Researcher: The target is an archaeal DUF2164 domain-containing protein.

Target sequence: MTKVKRRWDILTDEKRKIMIEEIMTYFKNEMDETIGMIAAEKILDFFLENLGLDIYNSAISESKRWLKTRHDDMEIDFDVMLK

Starting minibinder: SNAFAESFKNADPDVQSYFRKIGSSPKIIAKAREIIERSPDPDARKNLLPFLDGLAEVMAEEGEEEGELSEEEEEDPLKLVRLMRRLYRLAQAQ

The predicted pose of the binder on its target:
């Protein structure tokens, strides 16, 4: 079974760590609050999931476009065969 | 329908608390929105404006000014925008 690839699902552990650190630095420097890595990771995941609503719709639109192309190709194939 | 508000209501209470601190002033959110709205990058506008609109909506519903802690209201929209754009670019970079 092939999983649908999401943009934030392709983040390497290193990239996730960088993003978590950016959030922790933001809170420390801008909010004068030290948050832990677990909290920062939860914040990151919520951001990505809500950014992912747009990403999800884009993936759905791409899948729809791919399916339409495949359907059109199949129709052409059948037309060529029905001599 | 308000998919952001539903997602926020179902989020971990810690997440709700931290985003309320980020959006603690309607002025910060409004300024951040203005900055992103003027971005020449249409993908950044498309992806980040709905997030800010949803955040503003849930903060208005919750009375986001209840803390009245406005020590950061002077400068922080630009720093918030930088964080959001940095995270967005990192998420897209593959």
């Amino acid at each position: 079974m092939t999983k649908v690839k999401r943009r934030w699902d392709i983040l390497t552990d290193e990239k996730r760590k960088i993003m978590i650190e950016e959030i922790m630095t933001y809170f420390k420097n801008e909010m004068d609050e030290t948050i832990g890595m677990i909290a920062a990771e939860k914040i990151l995941d919520f951001f990505l999931e809500n950014l992912g609503l747009d990403i999800y719709n884009s993936a759905i639109s791409e899948s729809k476009r791919w399916l339409k192309t495949r359907h059109d190709d199949m129709e052409i194939d059948f037309d060529v065969m029905l001599k | 329908s308000n998919a952001f508000a539903e997602s926020f209501k179902n989020a971990d209470p810690d997440v709700q608390s931290y985003f309320r601190k980020i959006g603690s002033s309607p002025k910060i959110i409004a300024k951040a929105r203005e900055i992103i709205e003027r971005s020449p990058d249409p993908d950044a506008r498309k992806n980040l404006l709905p997030f800010l609109d949803g955040l503003a909506e849930v903060m208005a519903e919750e009375g986001e000014e209840e803390g009245e802690l406005s020590e950061e209201e002077e400068e922080d929209p630009l720093k918030l925008v930088r964080l959001m754009r940095r995270l967005y670019r990192l998420a897209q970079a593959q």

Modeller: All structures and outcomes here come from computational prediction, not from an assay.

Researcher: The first design has Y18F and A93V. The binder's Tyr18, in helix 2, rests against target Phe27, Ile35, Ala39 and Ile43, while Ala93, in helix 5, grazes target Lys15. What happens?

Modeller: Predicted binding is essentially unchanged, so the start remains the working design. Phe18 meets target Tyr26, Phe27, Met31 and Ile43, and Val93 reaches target Ala59. The tyrosine hydroxyl seems dispensable here.

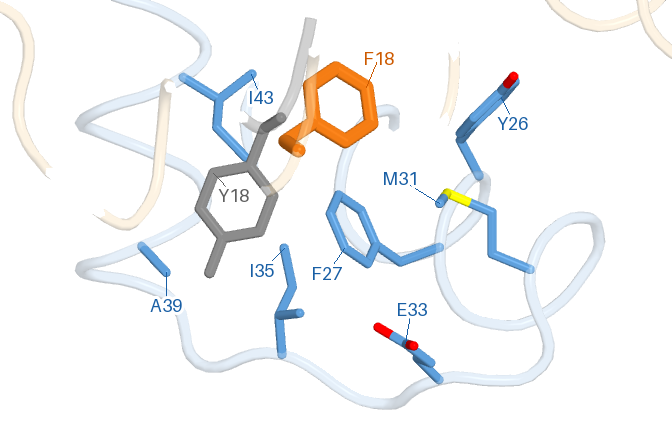
Y18F near target Tyr26, Phe27, Met31 and Ile43, with the old side chain gray, the new one orange and target residues blue. In every panel, a dashed line is a polar contact in that particular model; the text follows the consensus of the predictions, so the two can differ.

Researcher: What about F8G with Q94M? Phe8 in helix 1 contacts target Phe46, and the terminal Gln94 contacts target Lys15.

Modeller: The modelled interface deteriorates sharply, leaving no reliable binding arrangement. Glycine removes an aromatic contact and may loosen the helix, though either mutation could contribute.

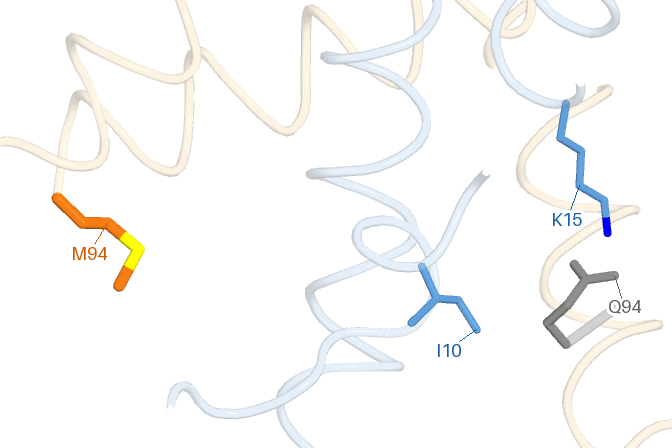
Q94M overlaid on the earlier pose, with target Ile10 and Lys15.

Researcher: And K46R with L80F? The binder's Lys46, in helix 4, just reaches target Asp54, and Leu80, in helix 5, brushes target Tyr26.

Modeller: The pair is computed to be neutral and is not kept. Arg46 forms a salt bridge with that aspartate and Phe80 leans on the tyrosine, so added contacts need not bring a gain.

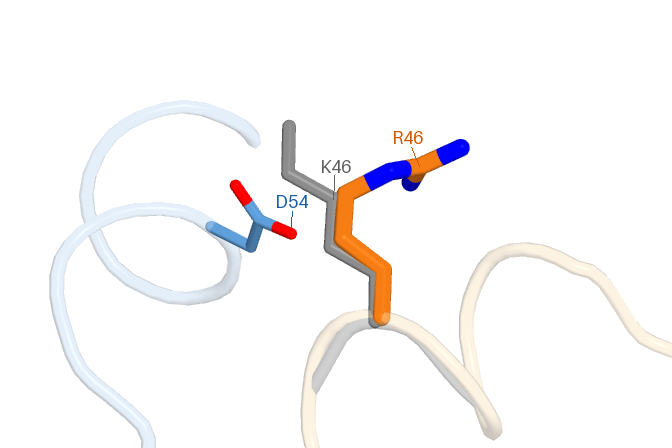
K46R beside target Asp54, with the old binder overlaid on the new pose.

Researcher: A93W puts a large ring where the binder's alanine grazes target Lys15. Does that matter?

Modeller: The modelled interface holds about level, and alanine stays. Trp93 only skims target Ala59 and Ser63, probably burying too little surface to help.

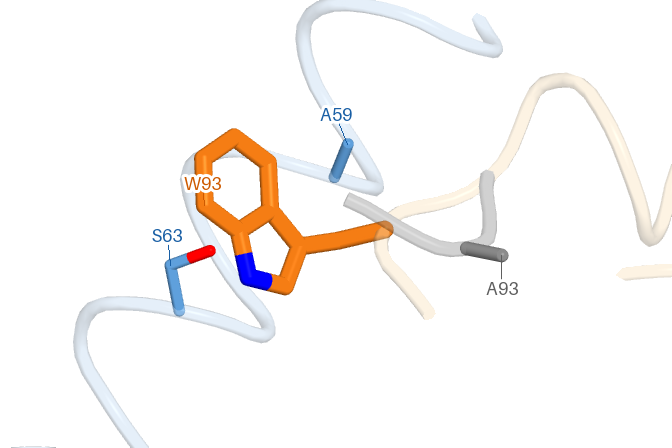
A93W near target Ala59 and Ser63, with the old binder overlaid on the new pose.

Researcher: How does R86F fare? Arg86 in helix 5 lies against target Glu22 and forms a salt bridge with it.

Modeller: This design is expected to be a weaker binder, and its placement is uncertain. Phenylalanine cannot pair with the glutamate's charge, which is the likely cost.

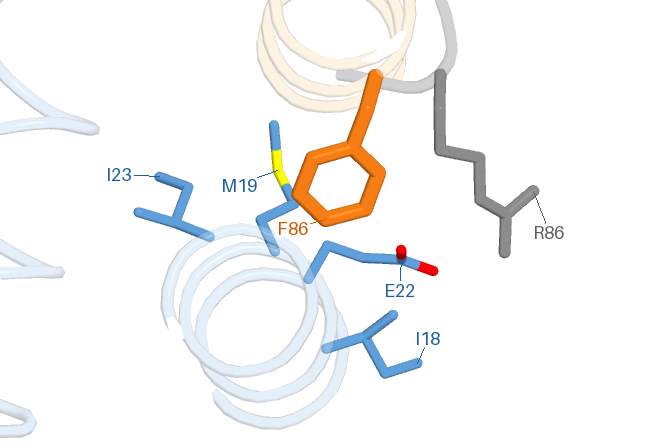
R86F overlaid on the earlier pose, with target Ile18, Met19, Glu22 and Ile23.

Researcher: Take V15Y with Y88I. Val15 in helix 2 touches target Lys42 and Phe46, and Tyr88 in helix 5 touches target Leu51.

Modeller: Together they are computed to be highly unfavorable, with no dependable pose. Tyrosine may crowd the valine's space, or isoleucine may fail to replace the ring's packing.

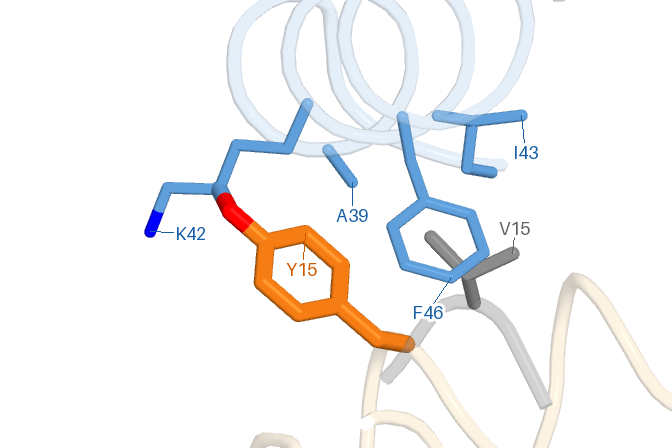
V15Y among target Ala39, Lys42, Ile43 and Phe46.

Researcher: What does M84F do? Met84 in helix 5 sits against target Phe47.

Modeller: The modelled interface improves, and M84F enters the working design. Phe84 keeps the same partner, while binder Leu83 gains contact with target Ile23. A rigid ring plausibly fills this hydrophobic patch better than flexible methionine.

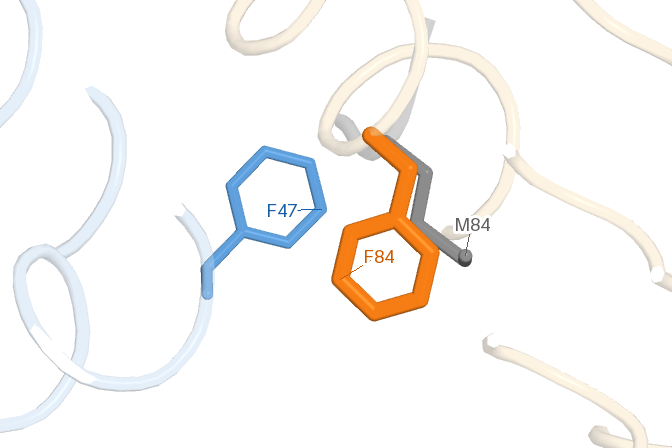
M84F beside target Phe47.

Researcher: And F4M on that background? Phe4 in helix 1 contacts target Phe46 and Asn50.

Modeller: It is computed to be unfavorable, so Phe4 stays. Met4 has the same partners but may cover them less well. Elsewhere, binder Lys79 gains contacts with target Tyr26 and Glu30, while binder Ala93 loses a backbone hydrogen bond to target Lys15.

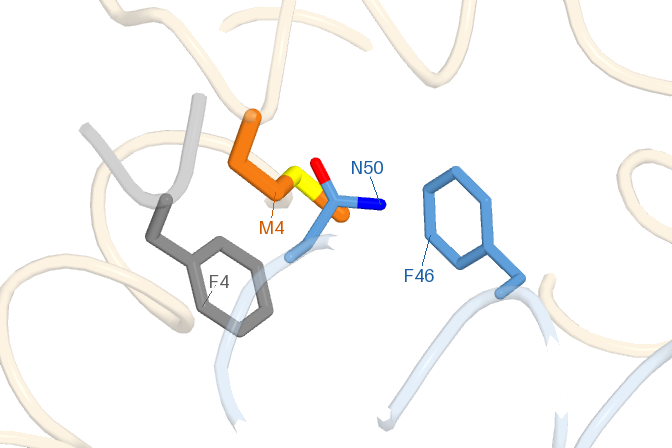
F4M with target Phe46 and Asn50.

Researcher: What about F51Y with Y88H? The binder's Phe51, in helix 4, meets target Phe46, Phe47 and Asn50, and its Tyr88 meets target Leu51.

Modeller: A much weaker binder is expected, with no trustworthy placement. Both mutations add polarity against a largely hydrophobic surface, a plausible penalty that cannot be assigned to either alone.

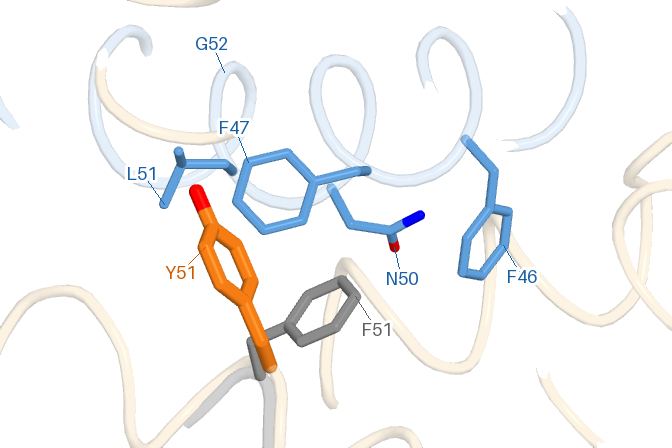
F51Y overlaid on the earlier pose, with target Phe46, Phe47, Asn50 and Leu51.

Researcher: N10E changes a helix 1 asparagine that has no consistent target contact. What follows?

Modeller: The modelled interface deteriorates. Glu10 finds no steady partner either, and binder Leu83 loses target Ile23. The contacts do not explain how this mutation acts.

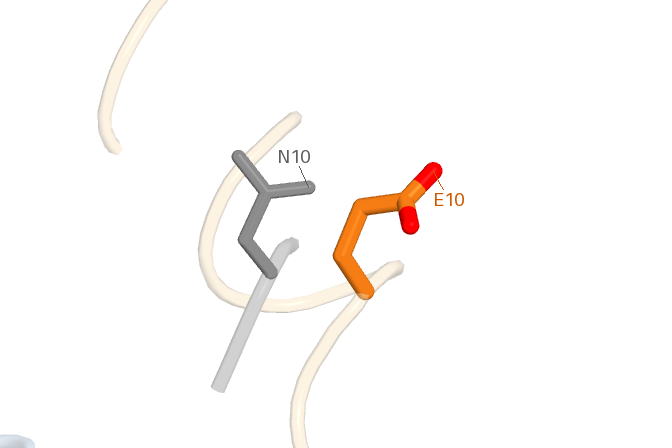
N10E, with no target residue close enough to draw.

Researcher: Suppose F4M comes with Y18L. Binder Phe4 touches target Phe46 and Asn50, and binder Tyr18 covers target Phe27, Ile35, Ala39 and Ile43.

Modeller: That is computed to be strongly unfavorable, and the pose becomes uncertain. The loss exceeds that of F4M alone, suggesting that leucine replaces the ring at position 18 poorly.

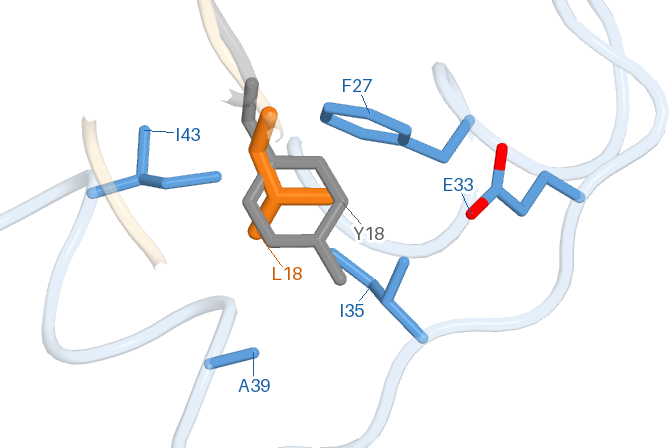
Y18L near target Phe27, Ile35, Ala39 and Ile43.

Researcher: How about F19E with A93Q? Phe19 in helix 2 lies on target Ile43 and Phe46, and the backbone of Ala93 hydrogen-bonds to target Lys15.

Modeller: The modelled interface deteriorates severely, with no clear docking arrangement. Burying a carboxylate among hydrophobic residues is the likelier cause, although A93Q is not separated from it.

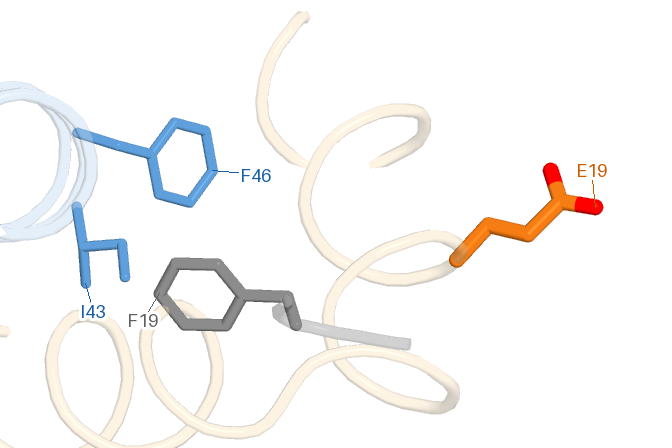
F19E overlaid on the earlier pose, with target Ile43 and Phe46.

Researcher: And L48F? Leu48 in helix 4 also contacts target Phe47.

Modeller: This is expected to be a far weaker binder, and it cannot be placed reliably. The ring probably overcrowds the site, so what suits binder position 84 need not suit another with the same partner.

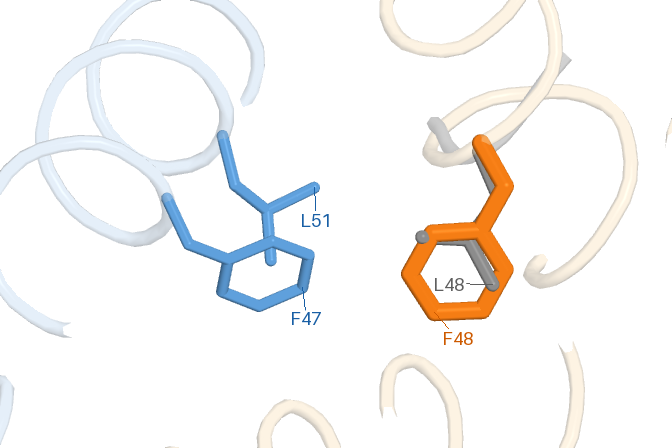
L48F overlaid on the earlier pose, with target Phe47 and Leu51.

Researcher: Consider F51L with E75R. Binder Phe51 touches target Phe46, Phe47 and Asn50, while Glu75 in helix 5 has no regular target partner.

Modeller: The combination is computed to be unfavorable. The new leucine retains only target Phe47, Arg75 makes no steady contact, and binder Leu48, Leu83 and Ala93 lose contacts too. The smaller side chain may leave the patch underfilled.

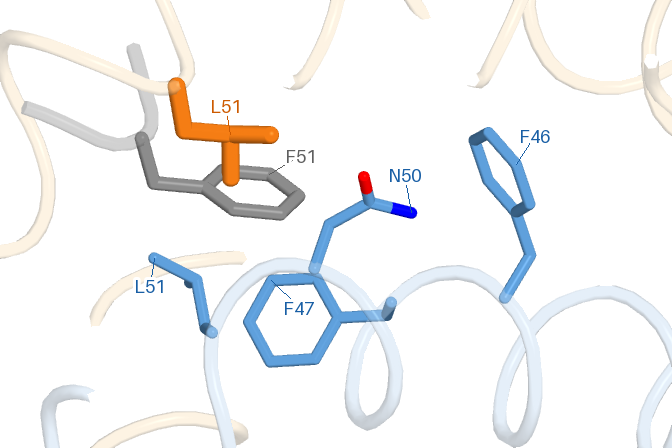
F51L among target Phe46, Phe47, Asn50 and Leu51.

Researcher: What does F51L do alone, replacing that same ring against target Phe46, Phe47 and Asn50?

Modeller: The modelled interface deteriorates greatly, and no convincing pose emerges. This isolates the cost of swapping the ring for leucine. Why the loss is milder alongside E75R is unclear from the contacts.

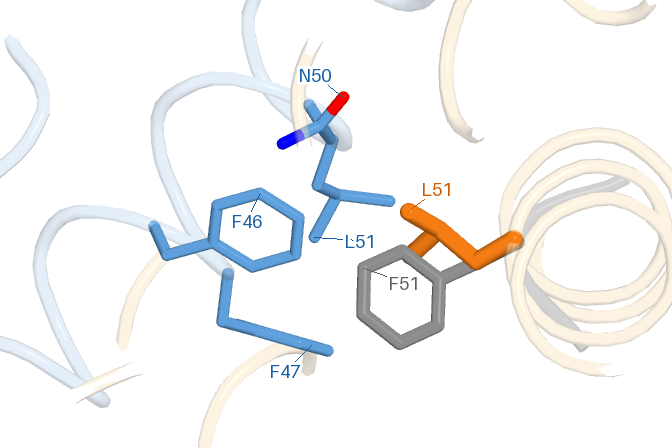
F51L overlaid on the earlier pose, with target Phe46, Phe47, Asn50 and Leu51.

Researcher: And N47H with F51Y? In helix 4, binder Asn47 touches target Leu51, and binder Phe51 again has target Phe46, Phe47 and Asn50.

Modeller: The design is expected to be a much weaker binder. His47 hydrogen-bonds to target Asp54, and Tyr51 to the backbone of target Asn50 and Leu51. However, Tyr51 lacks the target Phe46 contact, and binder Leu48 loses target Phe47. The new polar bonds apparently fail to repay the lost packing.

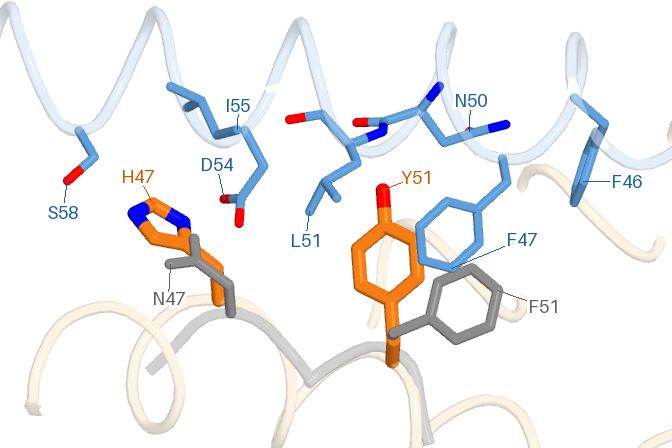
F51Y and N47H with target Phe46, Phe47, Asn50, Leu51 and Asp54.

Researcher: What about A11L with A91Y? Ala11, in a binder loop, touches target Phe46, and Ala91, in helix 5, lightly brushes target Leu11, Met19 and Leu48.

Modeller: The pair is computed to be favorable, and both join M84F in the working design. Binder Leu11 contacts target Ile43 and Phe46. Tyr91 settles against target Leu11 and Leu48, and its backbone hydrogen-bonds to target Lys15. Filling spare hydrophobic space probably outweighs some lost contacts with target Lys42, though neither mutation can be credited alone.

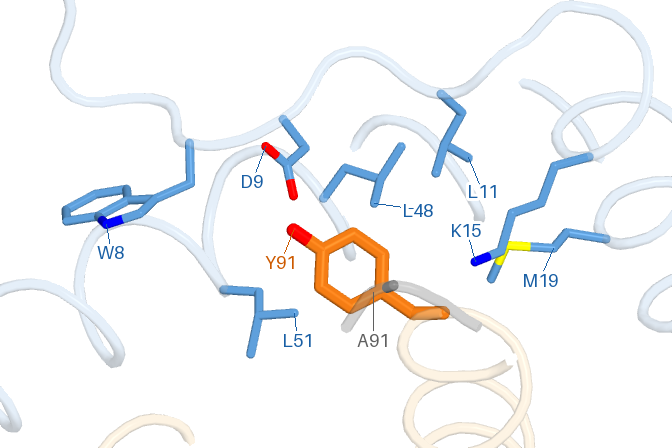
A91Y near target Trp8, Leu11, Lys15, Met19 and Leu48.

Researcher: How does F4M with P50A fare? Binder Phe4 contacts target Phe46 and Asn50, and Pro50 in helix 4 has no stable target contact.

Modeller: The modelled interface improves, so both are kept. Met4 retains both partners and adds a hydrogen bond from its backbone to target Asn50. Ala50 has no steady partner, but binder Asp43 and Asn47 gain contacts with target Ser58 and Asp54, respectively. Removing proline may regularize helix 4. F4M alone is unfavorable on the earlier background, so the gain could reflect P50A, the changed background or their interplay.

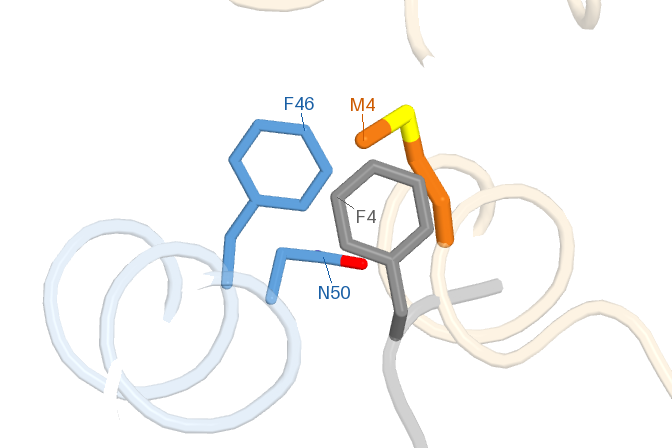
F4M beside target Phe46 and Asn50.

Researcher: Which design is best overall?

Modeller: The one carrying F4M, A11L, P50A, M84F and A91Y. It is expected to be a far stronger binder than the start, and its interface is predicted with confidence.

Final sequence: SNAMAESFKNLDPDVQSYFRKIGSSPKIIAKAREIIERSPDPDARKNLLAFLDGLAEVMAEEGEEEGELSEEEEEDPLKLVRLFRRLYRLYQAQ

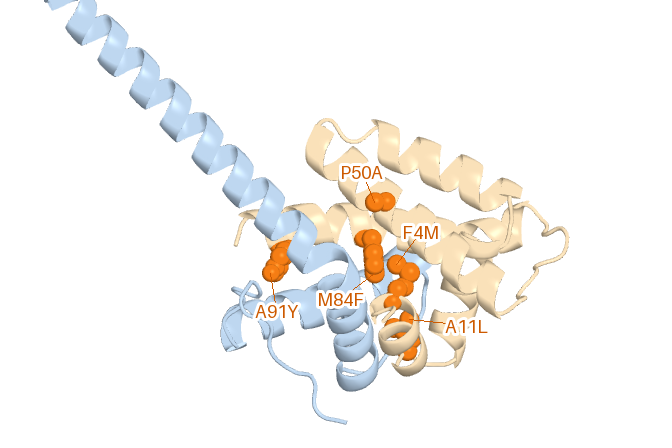
The final complex, with the target pale blue, the binder pale orange and side chains that differ from the start as orange spheres.

Researcher: What does this target want from a binder?

Modeller: The predictions favor closely fitted hydrophobic cover over target Ile43, Phe46, Phe47 and Leu51. On the binder, single mutations support phenylalanine at 51 and 84 and leucine at 48, along with Arg86 opposite target Glu22. Paired mutations suggest, less directly, keeping binder Phe8, Val15, Phe19, Tyr88 and a ring at 18, and extending the packing with leucine at 11 and tyrosine at 91. Methionine at 4 is favored only in context, here alongside alanine at 50.

They argue against stripping the central rings, putting charged or polar groups against the hydrophobic patch, enlarging binder Leu48, giving up the salt bridge to target Glu22, or placing glutamate at binder position 10. Added bulk appears most useful where there is hydrophobic space to fill.